The target is a PqqD family protein from a Xanthomonadales bacterium.

Target sequence: MAIGEVNQGGCFELLPGVVWQPLDDGVMLLDTAKGQYFELNPSGSRMFELLLRESSVAAVAERLLIEFDTDLAQLRPDLDALIEELEQAALIRPVRPAESRS

Starting binder sequence: DEEEVYIYIKLSRGFDKEDLEELAELFNPYADAEIKEDEDGKPYLEIVIDEEEYEEKINILLEILKDYVEEKRRQ

Predicted structure:
């Protein structure tokens, strides 16, 4: 349940050994191999969950626009910044597209 | 010898040494959890789980960790 093993077609996936669980007000993540602990606030948590579930970053943005009273100009930079932060922390990676890059 | 999975929790802004000690006590009924020191002498928590039990045990450990973190936030 709280293990990131079930990734149903998301555009990003957890790196091996990264686990997570929802908190009352956010999400916690643990890189079990490196022992590093992370927390995301409620908006970052929702972005994170959708990245694991939606087929593209565009689809994530569309869901967020429906769920929040905001516009794309404010939303997309926040989403891109979260993706960059999670990738730099080695918590997520892109799911390979149908065509591999050589 | 059975295959084992090692899980670590290090010091961070969210976890000091006393947190690691309390977590070790909370985890030990379910998994072999021990405080160790790294090359710099800093404490970390090591948790060992049989691979066959990993899926069940990691979920228990995450729930314990969640409850611990949420209780700490209320204080």
């Amino acid at each position: 349940m709280a293990i990131g093993e079930v990734n149903q077609g998301g555009c990003f996936e957890l790196l091996p050994g990264v686990v997570w669980q929802p908190l009352d007000d956010g999400v916690m993540l643990l890189d079990t191999a490196k022992g590093q602990y992370f927390e995301l606030n409620p908006s970052g948590s929702r972005m994170f969950e959708l990245l694991l579930r939606e087929s593209s970053v565009a689809a994530v943005a569309e869901r967020l626009l429906i769920e929040f009273d905001t516009d794309l100009a404010q939303l997309r930079p926040d989403l891109d910044a979260l993706i960059e932060e999670l990738e730099q922390a080695a918590l997520i990676r892109p799911v390979r597209p149908a065509e591999s890059r050589s | 010898d059975e295959e084992e999975v090692y899980i670590y929790i290090k010091l961070s802004r969210g976890f000091d040494k006393e947190d690691l000690e309390e977590l070790a006590e909370l985890f030990n009924p379910y998994a072999d959890a021990e405080i160790k020191e790294d090359e710099d002498g800093k404490p970390y928590l090591e948790i060992v789980i049989d691979e066959e039990e990993y899926e069940e045990k990691i979920n228990i450990l995450l729930e314990i960790l969640k409850d611990y973190v949420e209780e700490k936030r209320r204080q």

All structures and binding effects described here are calculated, and experiments would be needed to confirm them.

The first mutant, I7N+N59Q+E70L, is compared with the starting binder, which is the reference until a better design replaces it. The binder's Ile7, on the first strand, rests against target Thr32. On the second helix, Asn59 has no steady partner, while Glu70 touches target Leu23 and Asp24 and hydrogen-bonds to the Asp24 backbone. Predicted binding is greatly reduced, and no reliable complex emerges. The loss of a nonpolar strand contact or of the hydrogen bond could contribute.

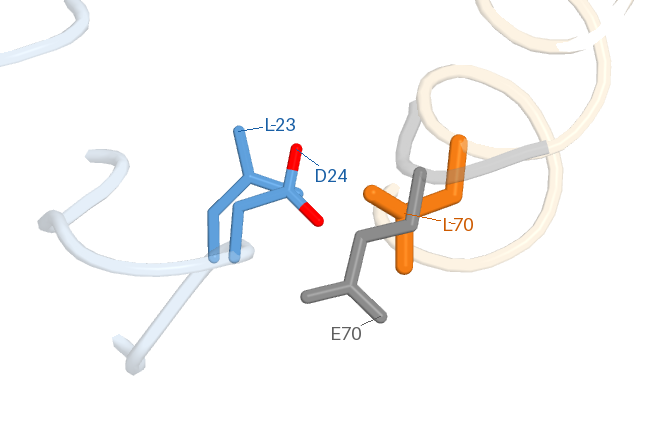
E70L is shown with the old side chain in gray, the new one in orange, and target Leu23 and Asp24 in blue. Here and below, any dashes link polar atoms that lie close in one sampled model; a bond that most other predictions lack is treated as absent in the text.

I9W+L62W+R73K changes the binder's Ile9, which touches target Leu30; Leu62, which lies against target Val19 and Met28; and Arg73, which forms a salt bridge with target Glu39. The calculation strongly disfavors this mutant and cannot place it with confidence. Two tryptophans may be too bulky for surfaces that accommodate smaller aliphatic side chains.

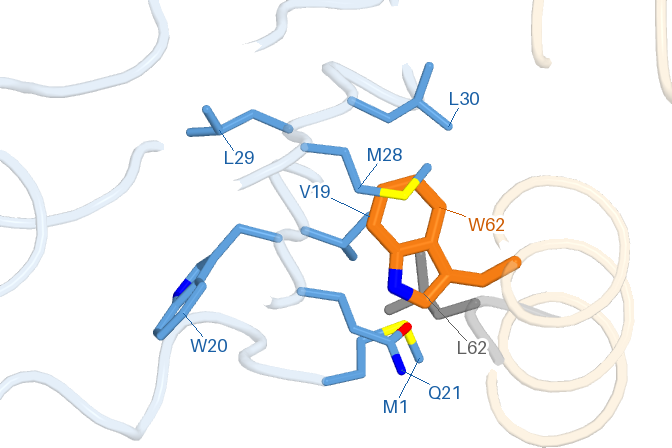
L62W is shown among target residues including Val19, Met28 and Leu30.

In I7L+E55L+R73N, the substitutions fall on Ile7 beside target Thr32, on Glu55, which has no steady target contact, and on Arg73 opposite target Glu39. Predicted affinity is much lower, and the binding mode is uncertain. Short, neutral asparagine cannot form the salt bridge, although that may be only part of the cause.

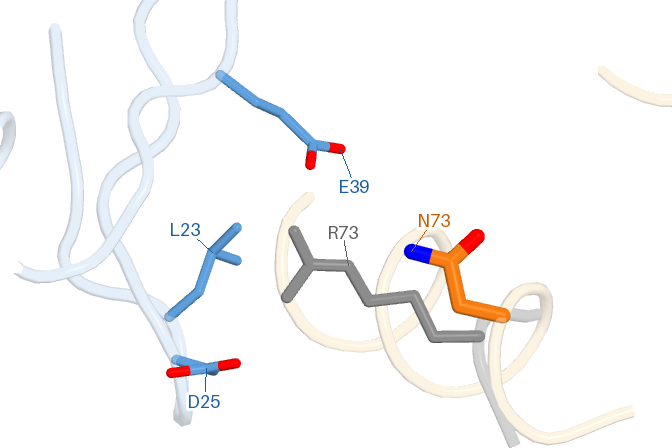
R73N is overlaid on the reference pose near target Leu23, Asp25 and Glu39.

L62F+L65F replaces two helical leucines that meet target Met28, with Leu62 also reaching target Val19. The mutant is far inferior by the score and has no dependable bound structure. Because phenylalanine is also hydrophobic, the result suggests that size and shape matter at one or both positions.

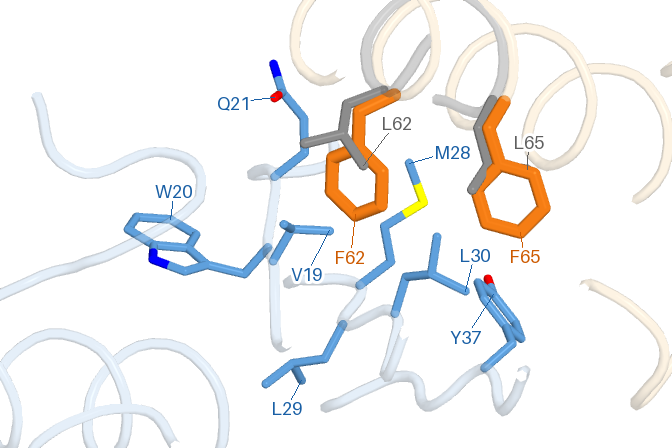
L62F+L65F appears with target residues including Val19, Met28 and Tyr37.

I9E+F15I+E55A alters Ile9 on target Leu30, the loop residue Phe15 on target Tyr37, and Glu55, which lacks a steady partner. Together these substitutions are expected to reduce affinity sharply, and the model finds no convincing complex. A carboxylate against the target's nonpolar Leu30 is a plausible cost, since burying a charge strips it of water.

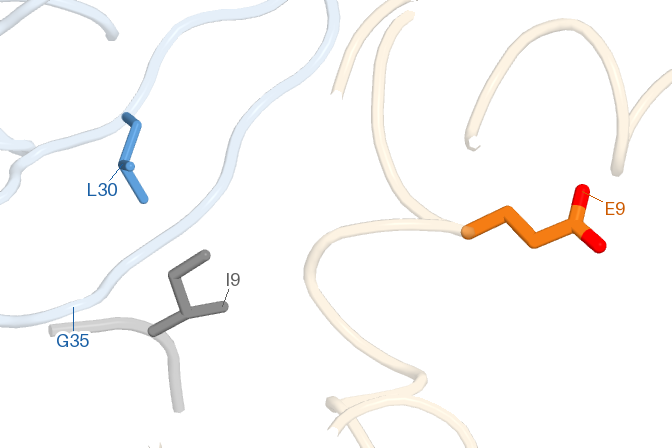
I9E is overlaid on the reference pose beside target Leu30 and Gly35.

I7S+L65G replaces the side chains that touch target Thr32 and Met28, respectively. Predicted binding is severely reduced, leaving the binder's position unresolved. Both substitutions remove nonpolar surface, and glycine may also destabilize the second helix.

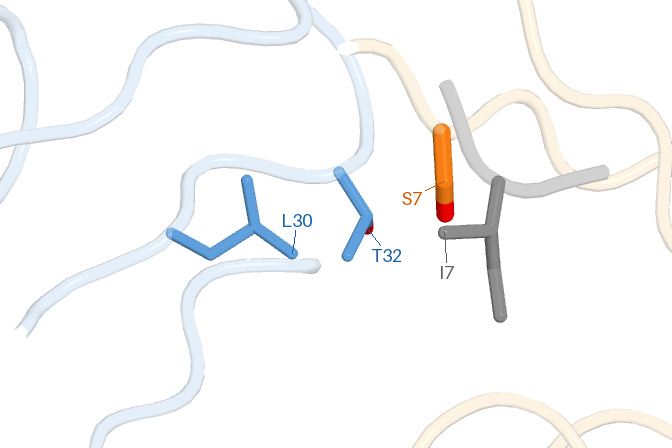
I7S is shown beside target Leu30 and Thr32.

G14K+V69I changes a loop glycine with no steady target contact and a helical valine that touches target Leu23. Predicted binding is improved. Lys14 lies against target Tyr37 and forms a salt bridge with target Glu39, while Ile69 keeps the Leu23 contact and also reaches Tyr37. Both appear to extend the interface, although their contributions cannot be separated. This mutant becomes the reference, and both substitutions are carried forward.

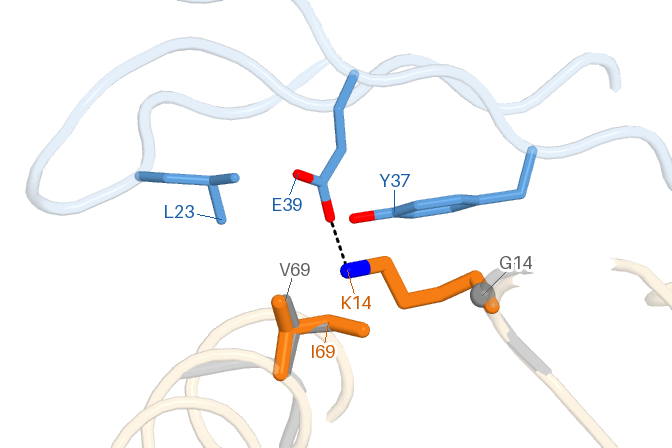
G14K+V69I is shown with target Leu23, Tyr37 and Glu39.

In Y8K+I58V+E70N, the original Tyr8 shares a backbone hydrogen bond with target Thr32 and touches target Ala33. Ile58 grazes target Val19, and Glu70 bonds to the backbone of target Asp24 despite their like charges. The mutant is strongly disfavored by the calculation. Lys8 keeps the backbone bond but loses Ala33, and Val58 still grazes Val19. Asn70 hydrogen-bonds to both the backbone and side chain of Asp24, and binder Arg73 gains a salt bridge with target Asp25. These contacts do not readily explain so large a decline.

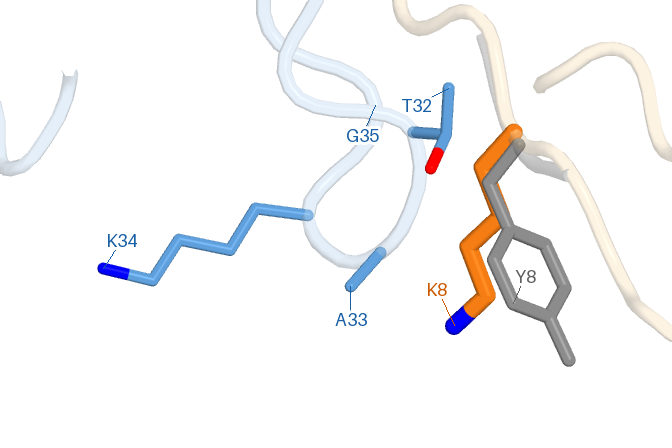
Y8K appears alongside target Thr32, Ala33, Lys34 and Gly35.

K10R+E70L replaces the loop residue Lys10, which touches target Lys34 and Gly35 and hydrogen-bonds to their backbones, along with Glu70 beside target Asp24. Predicted binding is essentially unchanged, so the reference stays. Arg10 preserves both hydrogen bonds, and Leu70 rests on target Leu23 instead of Asp24. Binder Lys66 now touches target Met28, and Arg73 pairs with target Asp24. These gains may offset the lost contacts.

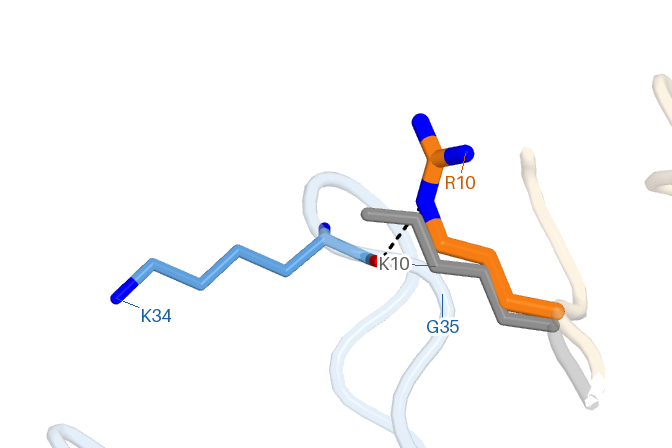
K10R is shown with target Lys34 and Gly35.

I7T+I9V substitutes the strand isoleucines that meet target Thr32 and Leu30. Predicted affinity is far lower, with no trustworthy placement of the binder. Both new residues remain beta-branched and suit a strand, so the loss of nonpolar bulk is a likelier cause than backbone preference.

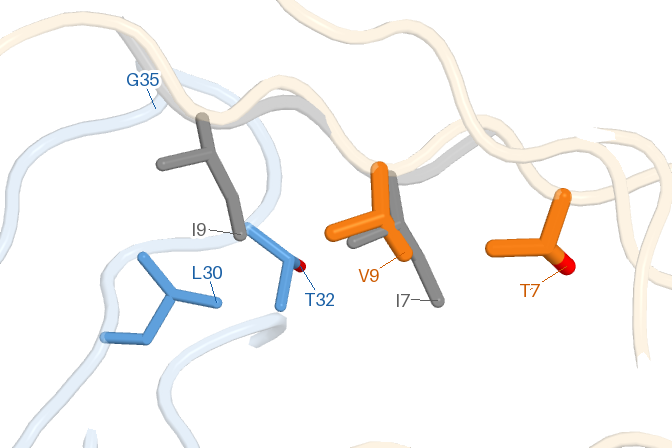
I7T+I9V is overlaid on the reference pose near target Leu30, Thr32 and Gly35.

Y8L+E63T+E70M changes Tyr8 beside target Thr32 and Ala33, Glu63, which only brushes target Gln21 in this reference, and Glu70 at target Asp24. The mutant is about equal by the score and is not retained. Leu8 keeps the backbone bond without touching Ala33, Thr63 brushes Gln21, and Met70 touches Asp24 without a hydrogen bond. Binder Lys66 trades its Gln21 contact for a bond to the backbone of target Pro22. The Ala33 contact thus seems dispensable.

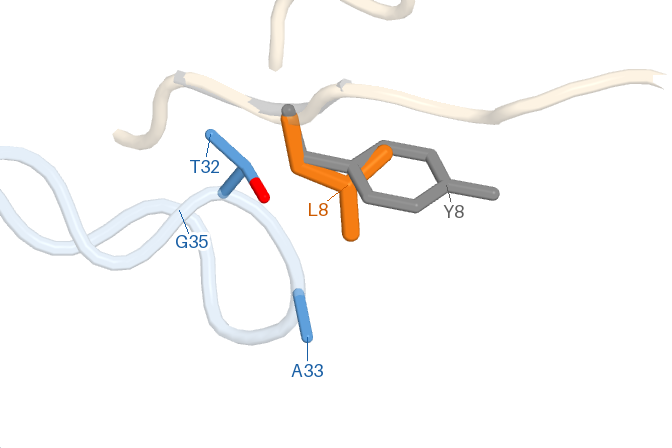
Y8L is shown near target Thr32, Ala33 and Gly35.

Y8F+F15P removes the hydroxyl from Tyr8, next to target Thr32 and Ala33, and replaces the ring that meets target Tyr37. The pair is expected to reduce affinity greatly, and no clear binding mode is found. Since position 8 has accepted leucine, suspicion falls on proline, which may distort the loop.

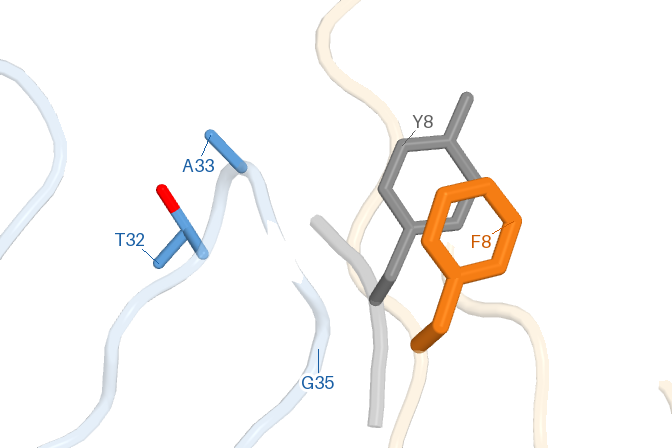
Y8F appears with target Thr32, Ala33 and Gly35.

Y8N+I9H+E70N alters Tyr8 at target Thr32 and Ala33, Ile9 at target Leu30, and Glu70 at target Asp24. The calculation heavily disfavors the combination and leaves its contacts uncertain. Polar histidine may suit Leu30 poorly. However, this mutant also shares Asn70 and a polar residue at position 8 with Y8K+I58V+E70N, so either feature could contribute.

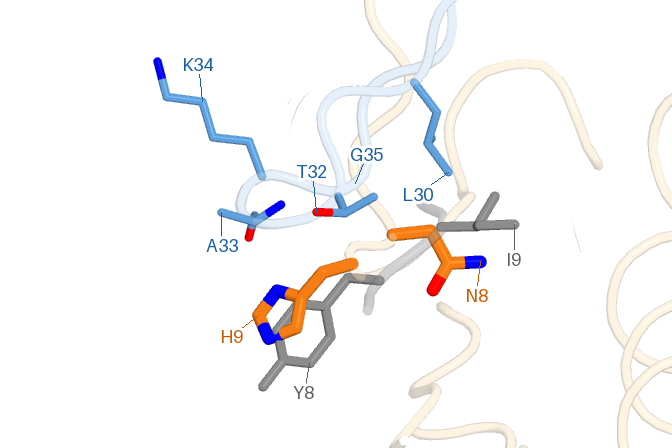
Y8N+I9H is overlaid on the reference pose with target residues including Leu30, Thr32 and Ala33.

L62I+L65E changes the leucine pair that covers target Val19 and Met28. By the score it is markedly inferior, and its complex cannot be modelled reliably. Glutamate would bring charge to a hydrophobic patch, while beta-branched isoleucine may fit the helix less well than leucine.

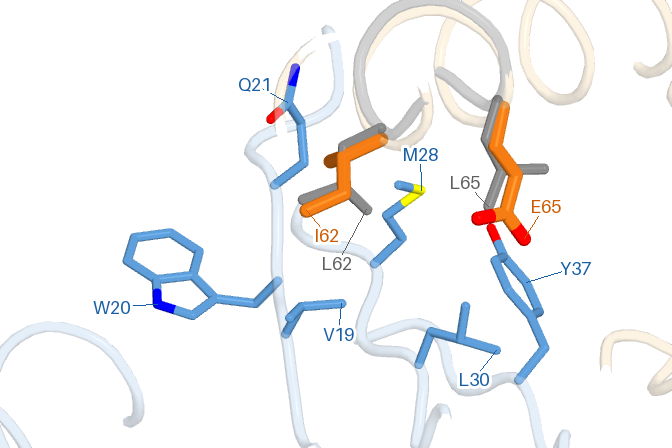
L62I+L65E is overlaid on the reference pose with target residues including Val19, Met28 and Tyr37.

E63Y+E70D replaces the glutamates beside target Gln21 and Asp24. Predicted affinity is about the same, and the reference is kept. Tyr63 makes only a glancing contact with Gln21. Asp70 retains the backbone hydrogen bond and the nearby like charge of Asp24, and also touches target Leu23. Neither position appears to need glutamate specifically.

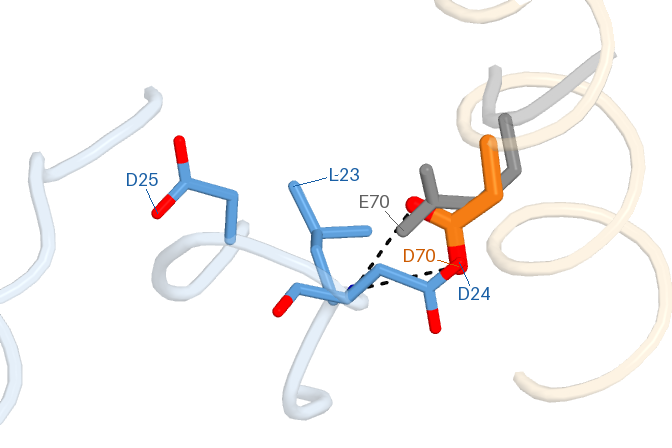
E70D is shown beside target Leu23, Asp24 and Asp25.

In K14S+F15L+R74K, the original Lys14 and Phe15 both touch target Tyr37, Lys14 pairs with target Glu39, and Arg74 grazes target Asp24. The calculation has no clear preference, so the reference stands. Ser14 and Leu15 both keep the Tyr37 contact, and Ser14 hydrogen-bonds to Glu39, while Lys74 has no steady partner. Binder Leu65 and Lys66 gain contacts with target Tyr37 and Met28, respectively. The hydrogen bond and added packing may compensate for the salt bridge.

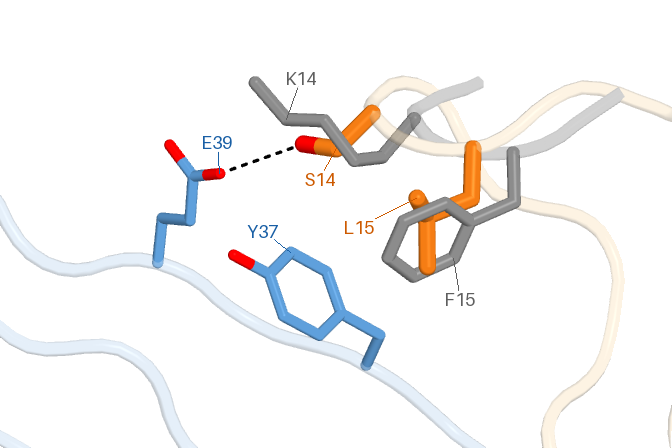
K14S+F15L appears with target Tyr37 and Glu39.

I9L+K14I+K66S changes Ile9 on target Leu30, Lys14 at target Tyr37 and Glu39, and Lys66, which lies along target Gln21 and Leu23. Predicted binding is much reduced. Leu9 still touches Leu30, and Ile14 keeps Tyr37 but offers Glu39 no partner. Ser66 hydrogen-bonds to Gln21 and touches target Met28, but loses Leu23. The missing polar interaction and the shorter side chain at position 66 are both plausible causes.

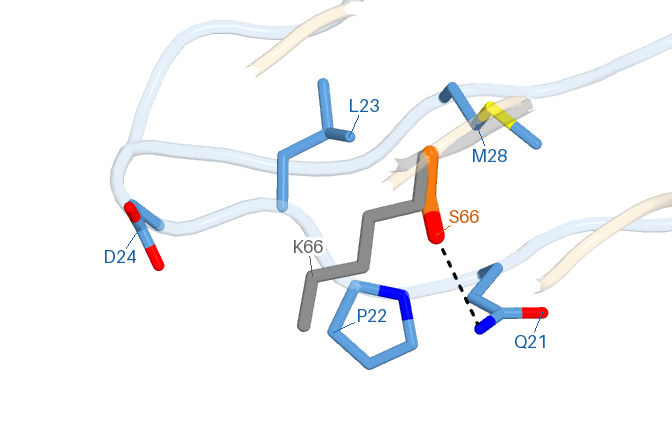
K66S is shown among target residues including Gln21, Leu23 and Met28.

K10Q+I69Y replaces Lys10, at target Lys34 and Gly35, and Ile69, which contacts target Leu23 and Tyr37. A large reduction in affinity is expected, and the bound arrangement is undetermined. Tyrosine may crowd a site that accepts valine or isoleucine, and the loss of charge at position 10 could also matter.

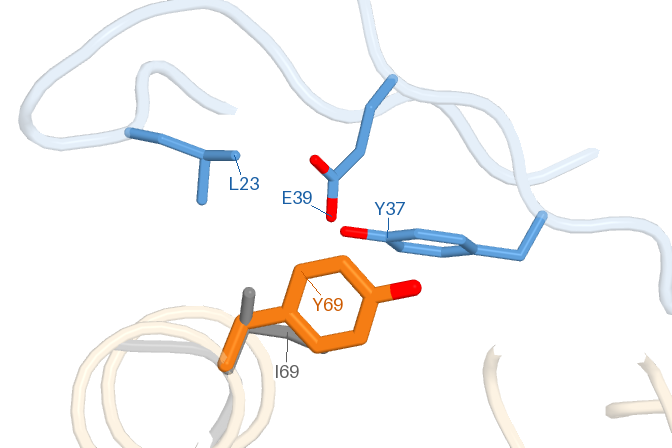
I69Y is overlaid on the reference pose near target Leu23, Tyr37 and Glu39.

F15L+E21Y+R73K changes Phe15 on target Tyr37; Glu21, a first-helix residue with no steady target contact; and Arg73, which touches target Leu23 and pairs with target Glu39. The mutant is favored by the calculation and becomes the reference. Leu15 keeps Tyr37, Tyr21 still has no steady partner, and Lys73 keeps the salt bridge but leaves Leu23. Binder Lys14, Leu65 and Lys66 gain packing against target Glu39, Tyr37 and Met28, respectively. A closer fit among these neighbors may explain the gain, though no single substitution can be credited.

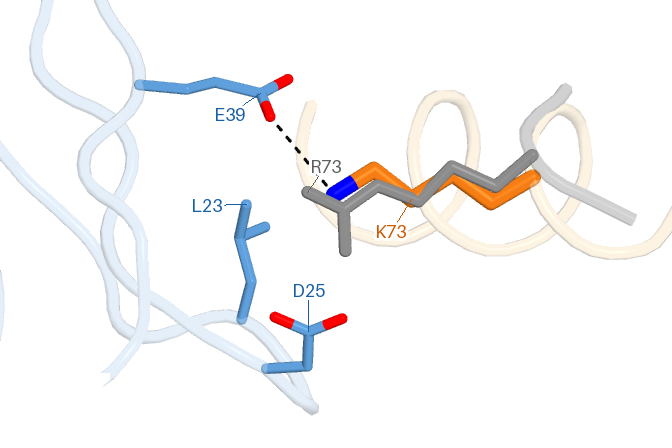
R73K is shown with target Leu23, Asp25 and Glu39.

The best design overall is G14K+F15L+E21Y+V69I+R73K. It is far superior to the starting binder by the score, and its interface is predicted with confidence.

Final binder sequence: DEEEVYIYIKLSRKLDKEDLYELAELFNPYADAEIKEDEDGKPYLEIVIDEEEYEEKINILLEILKDYIEEKKRQ

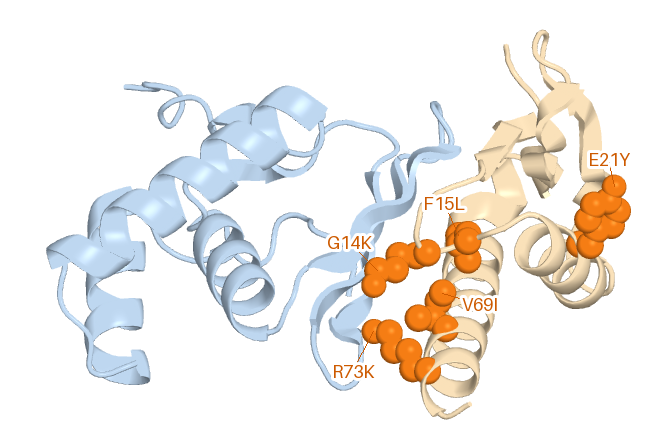
The whole final complex is shown with the target in pale blue, the binder in pale orange, and the side chains that differ from the start as orange spheres.

Against this target, the predictions favor a hydrophobic center built from medium-sized aliphatic side chains. On the binder's first strand, Ile7 and Ile9 meet target Thr32 and Leu30, while the backbones of positions 8 and 10 hydrogen-bond to target Thr32 and Gly35. On the second helix, Leu62, Leu65 and Ile69 cover target Val19, Met28, Leu23 and Tyr37, supported by the long side chain of binder Lys66. Leucine or phenylalanine at loop position 15 adds to the packing on target Tyr37.

Around this center, the predictions favor polar partners for target Glu39, with lysines at binder positions 14 and 73 in the best combination. The edges allow more variety: position 8 accepts tyrosine or leucine, position 10 lysine or arginine, and positions 63 and 70 several kinds of side chain.

The calculation disfavors mutants that shrink the strand isoleucines or make them polar, put aromatic bulk at positions 9, 62, 65 or 69, bring charge to positions 9 or 65, or introduce Gly65 or Pro15. Even conservative replacements at positions 7, 9 and 62 occur only in strongly disfavored mutants. Because every mutant combines substitutions, these preferences for individual positions remain inferences.